# Side-chain substitutions in a minibinder against a bacterial lyase

The surface that the binder covered on its target, a bacterial lyase, was mainly helical. Leucine and tyrosine side chains gave it a largely nonpolar character, interrupted by a histidine and a threonine and flanked by arginines. The starting design was a 73-residue minibinder of three helices. All structures and effects of substitution described here were computed rather than measured.

Target sequence: MRIESDSLGTKAVDDAAYYGIHTERARENFPVTSRPVDGRLVRNLILVKEACANANAETGRLAADKHRMIVGACEAILDDFDRFASELRTPAIQGGAGTSTNMNANEVIANLAAEMAGAKKGTYELIHPNDDVNMAQSTNDVYPTAGHMALVEYTTDLLDQLEKTRRLHPHFLNWLMNTASP

Starting binder sequence: SDLEKMKDFLEDFRDGLNDSSDVNKVTKDQIKSNLEFIDKFEKLDDDDIDEKLDKFAEDQEEYNKKLKKLLSS

Structure prediction before any mutation:
């Protein structure tokens, strides 16, 4: 266990965890039966965070070393997303319109970036989840953007699968009835 | 199943969006259409599935165009 702190106080967080104090508080505030946020949405949120880091570096807002560390962490998460899926778990339905999901991603990115640079997780001295990862961002922008990307991916994949099936199966209606079951 | 996972995502995302922007309003309308399509698909009681698939594909393409326009403005 490591101790993390914020403006609301202190909390113990598993030493192995890449998530931090905000994610820990969010886990405690929601029922165990809550469905977690969809993995496609979260993966796309990591892509949005990487794009924001690139933009912030291009405009000069984000220092070059911090930019490299944030992008490196985002790429590592994207390259092995299944490994990080358990770290990126907040309830899908929450009263903050994705605020907890956004902060969860910020914490995982910041802590992974620090660890990859040889620093300890939870100090946030090299990469800060708000000041650096969330720089120039609003939850009302990044969370819906990630969700829109996931929506387009889901529907594109569905249409591609159905169109291929229609072209390859002369009895498409019969196939559809045999495979479309709740 | 993949349809159940997609349905769960659509419902959760819809419930997490507010009405503060045109992008969110257009997206909620598209989610409603997608959920209606999935519901009809799961019932398997419609006799013109090819026409419904074509309409779903057209609606999705129109949404993608609206979304691109709204995000670029």

Initially, the binder's first helix placed Met6, Phe9 and Phe13 along the target helix carrying Tyr143, His148, Leu151 and Tyr154. Its second and third helices covered target Leu159 and Leu162. Binder Asp8 and Asp12 formed salt bridges with target Arg35, as did binder Asp54 with target Arg166. Each mutant was made from the running best and compared with it, and all substitutions were in the binder.

## 1. F9Q and I49M

With F9Q and I49M, the binder was likely on par with the running best, which remained the starting design. Binder Phe9 had lain among target Asp38, Leu41, Gly147, Ala150, Leu151 and Tyr154, whereas the polar glutamine reached only Tyr154. In helix 3, Met49 exchanged target Leu176 for Arg166 and His169. The binder also changed position, bringing its Leu3 against target Gln161 and Leu162, which may have offset the loss of the ring.

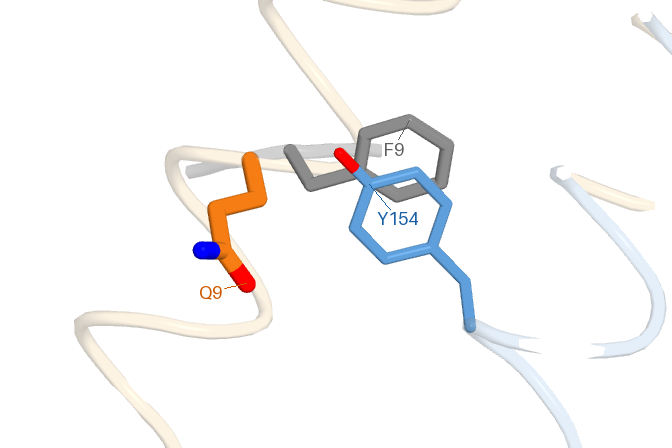
F9Q beside target Tyr154, with the old binder overlaid on the new pose, the old side chain in gray, the new one in orange and the target in blue. The close-ups each come from a single predicted structure, whose polar contacts are dashed; the discussion ignores those that don't recur across predictions.

## 2. M6Y and L44F

M6Y with L44F was a predicted improvement, and both substitutions were carried forward. Binder Tyr6 kept the methionine's contacts with target Tyr154, Thr155 and Leu158 and added a hydrogen bond to Thr155, while binder Gln60 lost its own bond to that threonine. A ring bearing a hydroxyl plausibly suited this partly polar patch. Loop residue 44, previously without a lasting partner, now reached target Leu173. Either change could have supplied the gain.

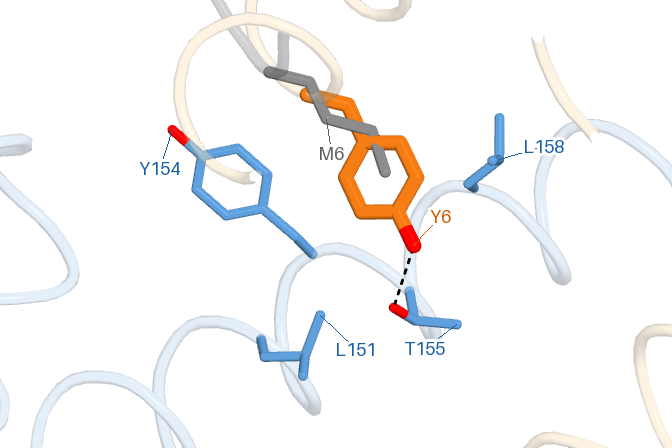
M6Y with target Leu151, Tyr154, Thr155 and Leu158.

## 3. F41A and L53V

For the F41A/L53V mutant, predicted affinity rose, and it became the running best. Both side chains were smaller. In helix 2, Ala41 touched target Met177 instead of Leu162 and Leu176; in helix 3, Val53 kept Leu162 but released Arg166 and Phe172. Binder Gln30 gained a hydrogen bond to target His148 and a contact with Leu151, although binder Phe44 left Leu173. Less bulk may have let the helices settle more comfortably against the target.

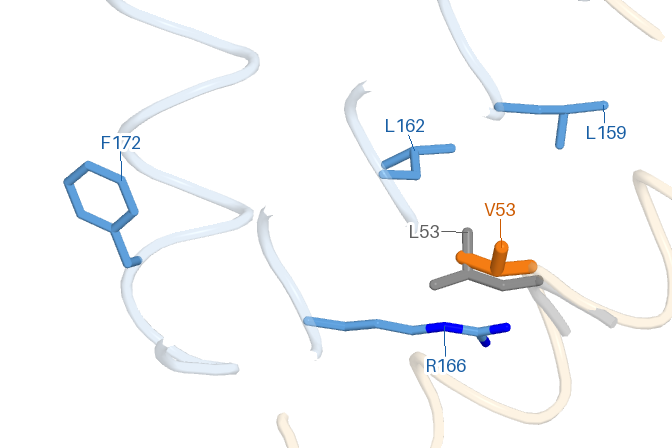
L53V with target Leu159, Leu162, Arg166 and Phe172.

## 4. L17S and N34L

L17S with N34L was predicted to be strongly unfavorable for binding and was discarded. Binder Leu17, in the loop after helix 1, had covered target Tyr143 and Pro144, but the small, polar serine held neither. Binder Phe13 also lost Pro144. Residue 34 only grazed target Leu151 and Thr155, as either asparagine or leucine, so the lost nonpolar cover at position 17 was the likelier cause.

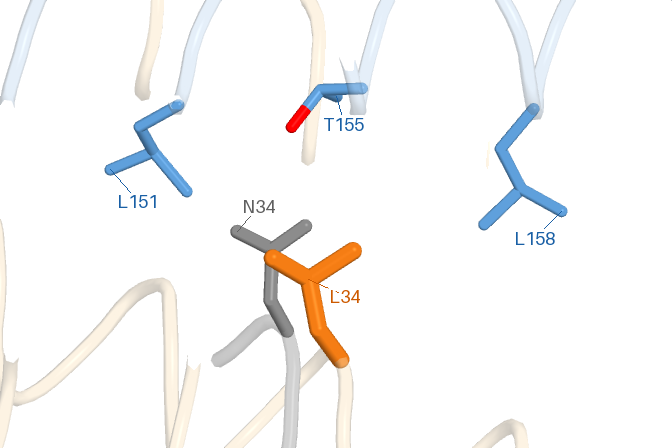
N34L with target Leu151, Thr155 and Leu158.

## 5. S1T and Y6W

S1T and Y6W were predicted to weaken binding greatly and were not kept. In the running best, binder Tyr6 by now rested only on target Tyr154. Tryptophan added Leu158, yet binder Leu17 lost target Tyr143 and binder Asp50 lost a backbone hydrogen bond with target Arg166. The larger ring may have disturbed the binder's seating. Thr1 gave up only faint contacts near the target's C-terminus.

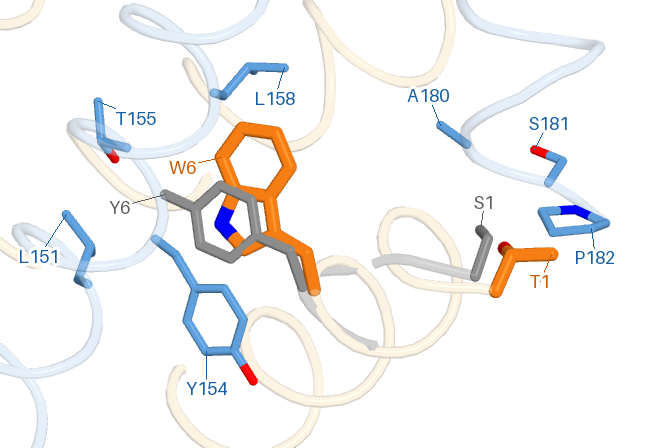
Y6W and S1T with target Leu151, Tyr154, Thr155, Leu158, Ala180, Ser181 and Pro182.

## 6. D2N and D46L

D2N with D46L likely made a poorer binder than the running best and was set aside. Binder Asn2 lost the aspartate's contact with target Pro182. In helix 3, Leu46 merely brushed target His169 and Leu173, so it replaced a charge with a nonpolar group that found little to cover. Target His148 switched its hydrogen bond from binder Gln30 to Thr27. No single contact clearly explained the decline.

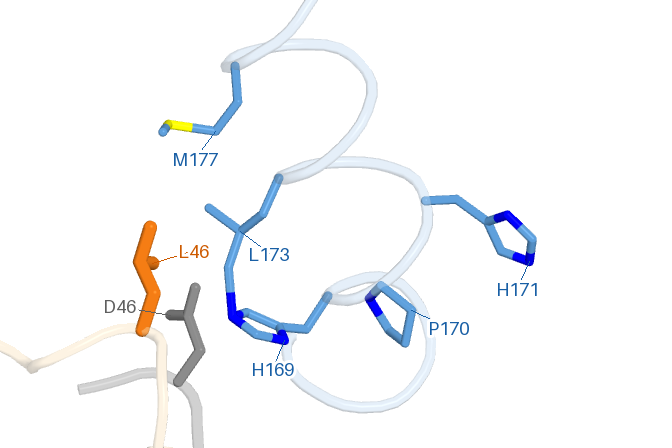
D46L with target His169, Pro170, His171, Leu173 and Met177.

## 7. Y6E and F13W

Y6E with F13W was a large predicted setback, leaving the running best unchanged. Binder Phe13 had fitted against target Tyr143, Pro144, Gly147 and His148. Tryptophan kept only Gly147 and added Leu151, while the binder moved and its Leu17 lost both Tyr143 and Pro144. The indole was perhaps too large for this site. Binder Glu6 still touched target Tyr154, but offered a charge where there had been a ring.

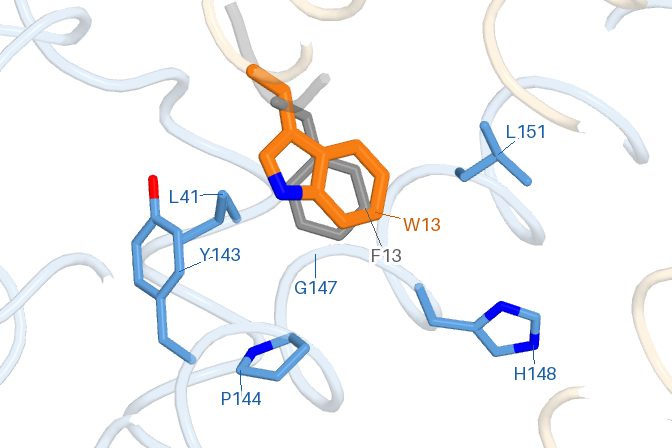
F13W with target Leu41, Tyr143, Pro144, Gly147, His148 and Leu151.

## 8. A41V and E42Q

For the A41V/E42Q mutant, predicted affinity stayed about level, and neither substitution was adopted. Binder Val41 met target Leu176 instead of Met177, trading one nonpolar neighbor for another. Residue 42 remained peripheral whether charged or neutral. This end of helix 2 apparently had room for a small branched side chain.

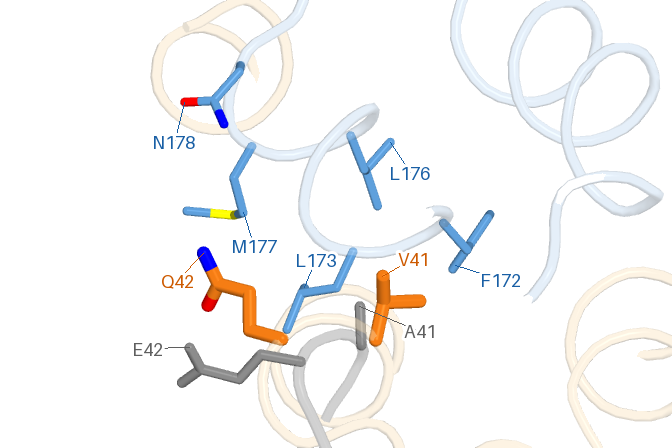
A41V and E42Q with target Phe172, Leu173, Leu176, Met177 and Asn178.

## 9. F9Y and F56Y

F9Y with F56Y was computed to be roughly neutral for binding and was not retained. Binder Tyr9 preserved nearly all the phenylalanine's contacts and hydrogen-bonded to the backbone of target Gly147. Binder Tyr56 still lay against target Leu158 and Leu159. Burying a hydroxyl costs its interactions with water, which may have canceled the new bond's benefit. Binder Asp54 also approached the similarly charged target Glu163.

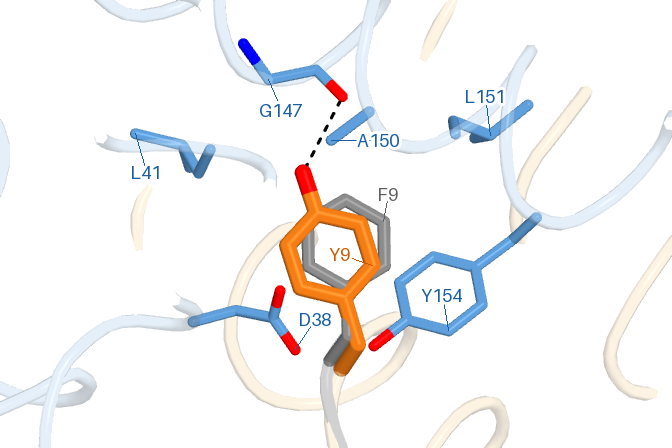
F9Y with target Asp38, Leu41, Gly147, Ala150, Leu151 and Tyr154.

## 10. S1D and F9W

S1D and F9W were predicted to weaken binding severely and were dropped. The mutant could not be placed reliably on the target, so its contacts were unknown. Binder Ser1 had been peripheral and Phe9 closely surrounded. Since glutamine and tyrosine had been tolerated at position 9, the indole's bulk was a plausible cause, though the new terminal charge could not be excluded.

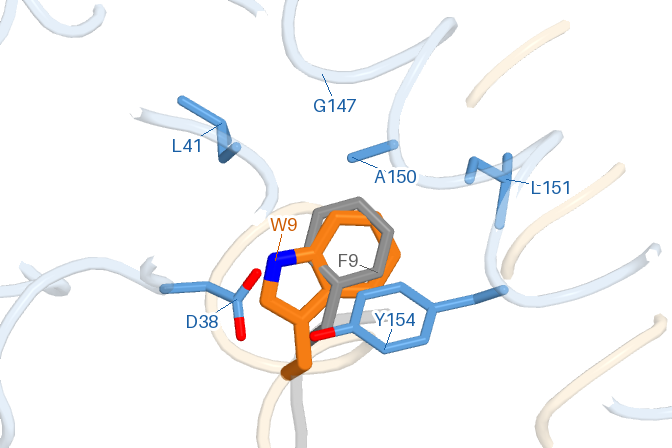
F9W with target Asp38, Leu41, Gly147, Ala150, Leu151 and Tyr154.

## 11. Y6I and A57I

With Y6I and A57I, the binder was likely far poorer than the running best, which was retained. Binder Ile6 still touched target Tyr154, but lacked a flat aromatic face. In helix 3, Ile57 kept target Leu159 and extended to the charged Glu163, a poor partner for a hydrocarbon. Binder Gln30 lost both target His148 and Leu151. Either substitution could have been responsible.

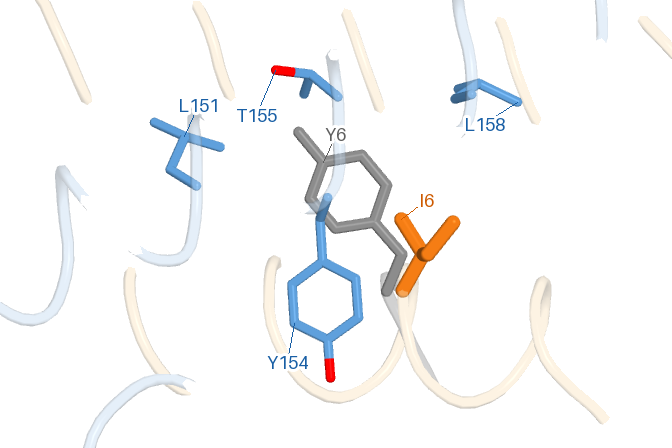
Y6I with target Leu151, Tyr154, Thr155 and Leu158.

## 12. Y6E and E42W

Y6E with E42W was a predicted setback and was not carried forward. Binder Glu6 again touched target Tyr154, while Trp42 only skimmed target Leu176. With its companion so peripheral, the loss of Tyr6 was the more probable cause. The decline was smaller than with Y6E/F13W, suggesting that Trp13 had imposed a cost of its own.

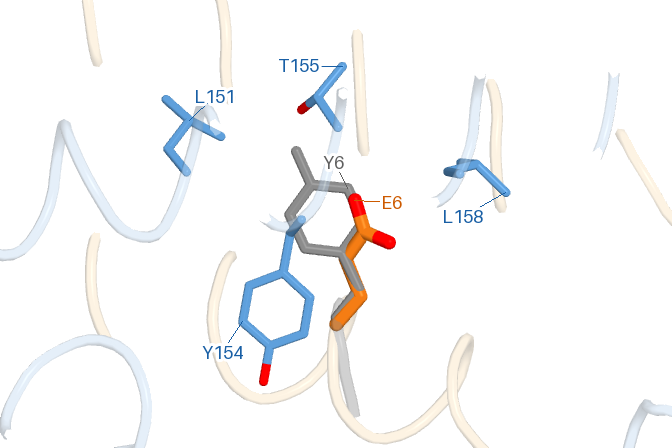
Y6E with target Leu151, Tyr154, Thr155 and Leu158.

## 13. L10M and A57V

For the L10M/A57V mutant, predicted affinity was essentially unchanged, and the running best stood. Binder Met10 kept target Leu151, and Val57 kept Leu159 without reaching Glu163 as isoleucine had. Both substitutions preserved nonpolar character. The contact of binder Leu17 with target Tyr143 and the hydrogen bond of binder Asn18 to target Asn140 disappeared here too, so those losses alone were weak explanations for earlier declines.

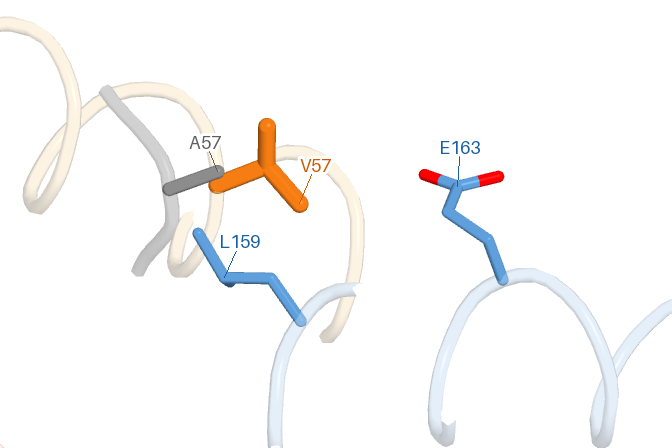
A57V with target Leu159 and Glu163.

## 14. D2E and D50E

D2E with D50E was predicted to be unfavorable for binding and was rejected. Binder Asp50 had held target Arg166 through a salt bridge and a backbone hydrogen bond. Glutamate still touched the arginine but made neither bond, suggesting that reach mattered as well as charge. Binder Glu2 left target Pro182 and came only marginally close to Arg40 and Tyr154.

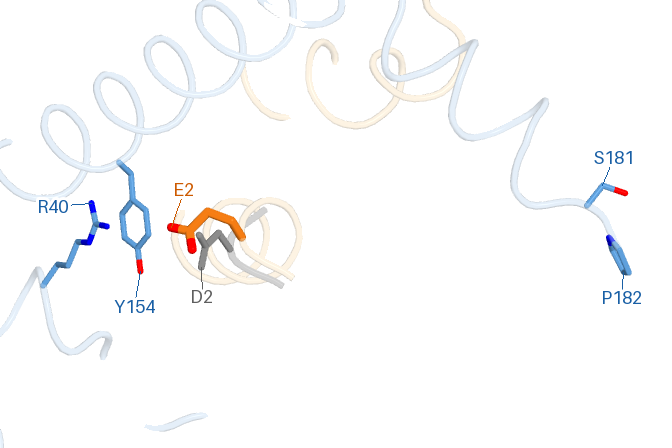
D2E with target Arg40, Tyr154, Ser181 and Pro182.

## 15. F13Y and D46L

F13Y and D46L were predicted to weaken binding sharply and were not adopted. Binder Tyr13 gained target Leu41 and a hydrogen bond to the Pro144 backbone, but lost His148, while binder Leu17 lost Pro144. Accommodating the hydroxyl may have displaced the ring. Binder Leu46 reached target Leu173, but this substitution had already appeared in a mutant predicted to be weaker and may have shared responsibility.

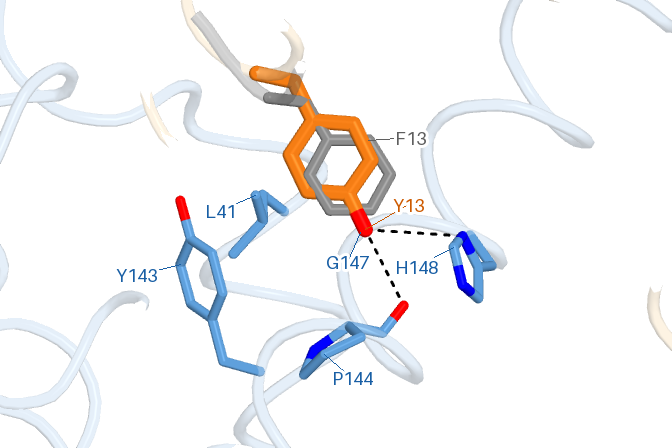
F13Y with target Leu41, Tyr143, Pro144, Gly147 and His148.

## 16. F13V and A41G

F13V with A41G likely gave a much poorer binder, and the running best was kept. Binder Val13 scarcely reached target Leu41 and Tyr143, apparently leaving the phenylalanine's site underfilled. Binder Gly41 lost target Met177 and, as glycine often does, may have destabilized its helix.

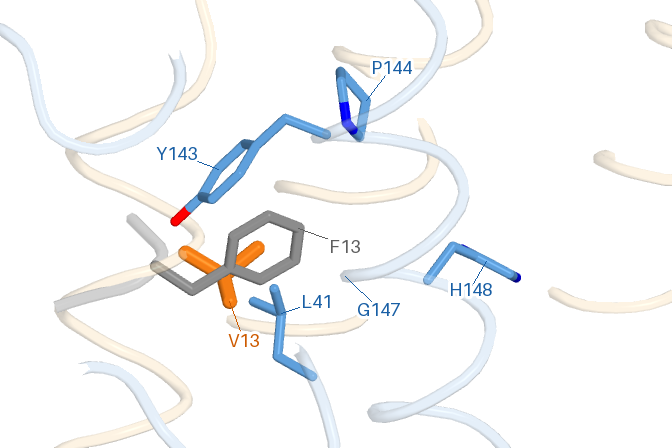
F13V with target Leu41, Tyr143, Pro144, Gly147 and His148.

## 17. D2L and T27G

D2L with T27G was a predicted improvement and became the running best. Neither new residue gripped the target: Leu2 lost Pro182, and Gly27 lay only faintly against His148 and Leu151. However, binder Leu17 gained His148, the backbone of binder Val23 hydrogen-bonded to it, and binder Phe13 gained target Leu41. Removing the threonine side chain may have let helix 2 approach the histidine, although neither substitution was tested alone.

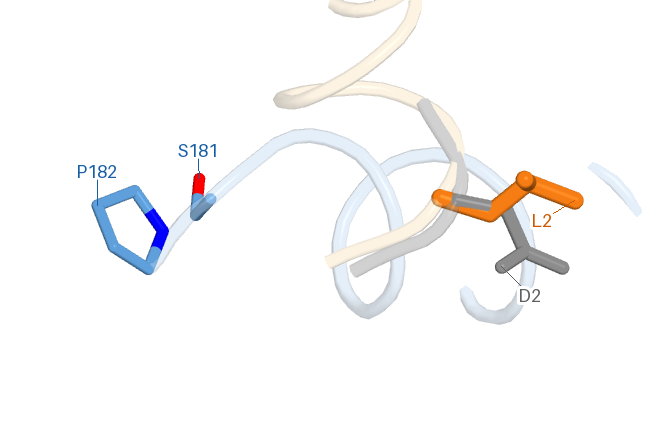
D2L with target Ser181 and Pro182.

## 18. E4L and F44G

For the E4L/F44G mutant, predicted affinity fell steeply, and both substitutions were discarded. Neither position had been firmly engaged with the target, and neither became so. Even so, binder Phe13 lost target Leu41, Leu17 lost His148 and Gln30 lost Leu151. Direct contacts did not explain the result; a more flexible loop at Gly44 or the loss of charge at position 4 may have altered the binder's own fold.

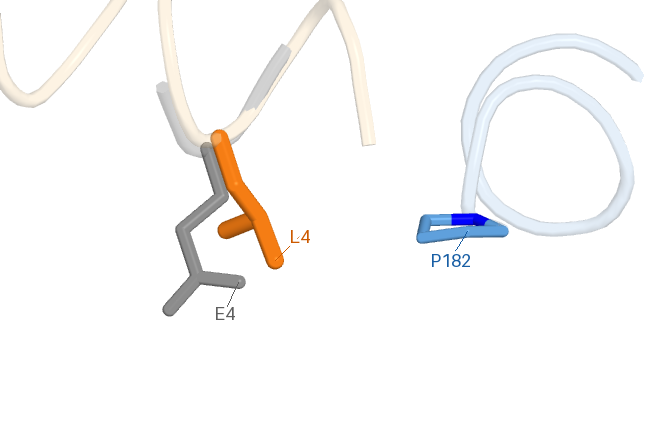
E4L with target Pro182.

## What the predictions favored at this surface

The best design overall was mutant 17, which carried D2L, M6Y, T27G, F41A, L44F and L53V and was predicted to bind far better than the starting design, with a confidently modeled interface.

Final binder sequence: SLLEKYKDFLEDFRDGLNDSSDVNKVGKDQIKSNLEFIDKAEKFDDDDIDEKVDKFAEDQEEYNKKLKKLLSS

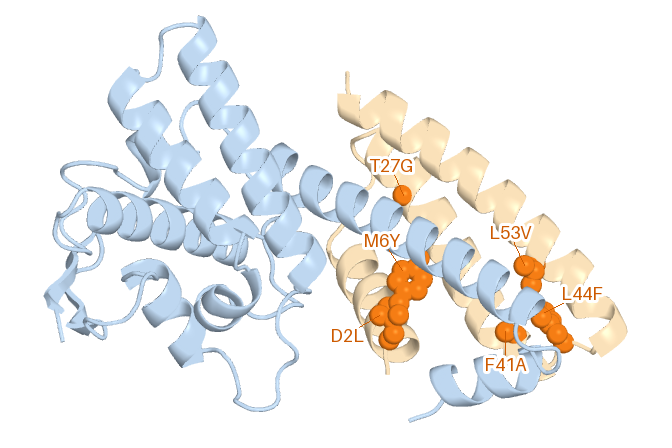
The final complex, with the target in pale blue, the binder in pale orange and the side chains that differ from the start as orange spheres.

Because substitutions came in pairs, preferences at single positions remained inferences. The predictions favored three aromatic residues on binder helix 1: tyrosine at position 6 against target Tyr154 and Leu158, phenylalanine or tyrosine at 9 beside Leu41 and Leu151, and phenylalanine at 13 over Pro144, Gly147 and His148. Position 13 appeared especially selective, since mutants with larger, smaller or hydroxylated side chains there all fared far worse.

Around this core, the predictions favored binder Leu17 against target Pro144 and His148, with little bulk at position 27. They also favored small nonpolar residues at 41, 53 and 57, and an aromatic at 56 over target Leu158 and Leu159. At the edges, binder Asp8 and Asp12 paired with target Arg35, and Asp50 and Asp54 with Arg166.

The predictions argued against tryptophan at binder positions 6, 9 or 13, other replacements for Tyr6, serine at 17, glutamate at 50, leucine at 46 and glycine at 41 or 44. Overall, they favored side chains that matched the available space, as an added contact or hydrogen bond did not by itself bring a gain.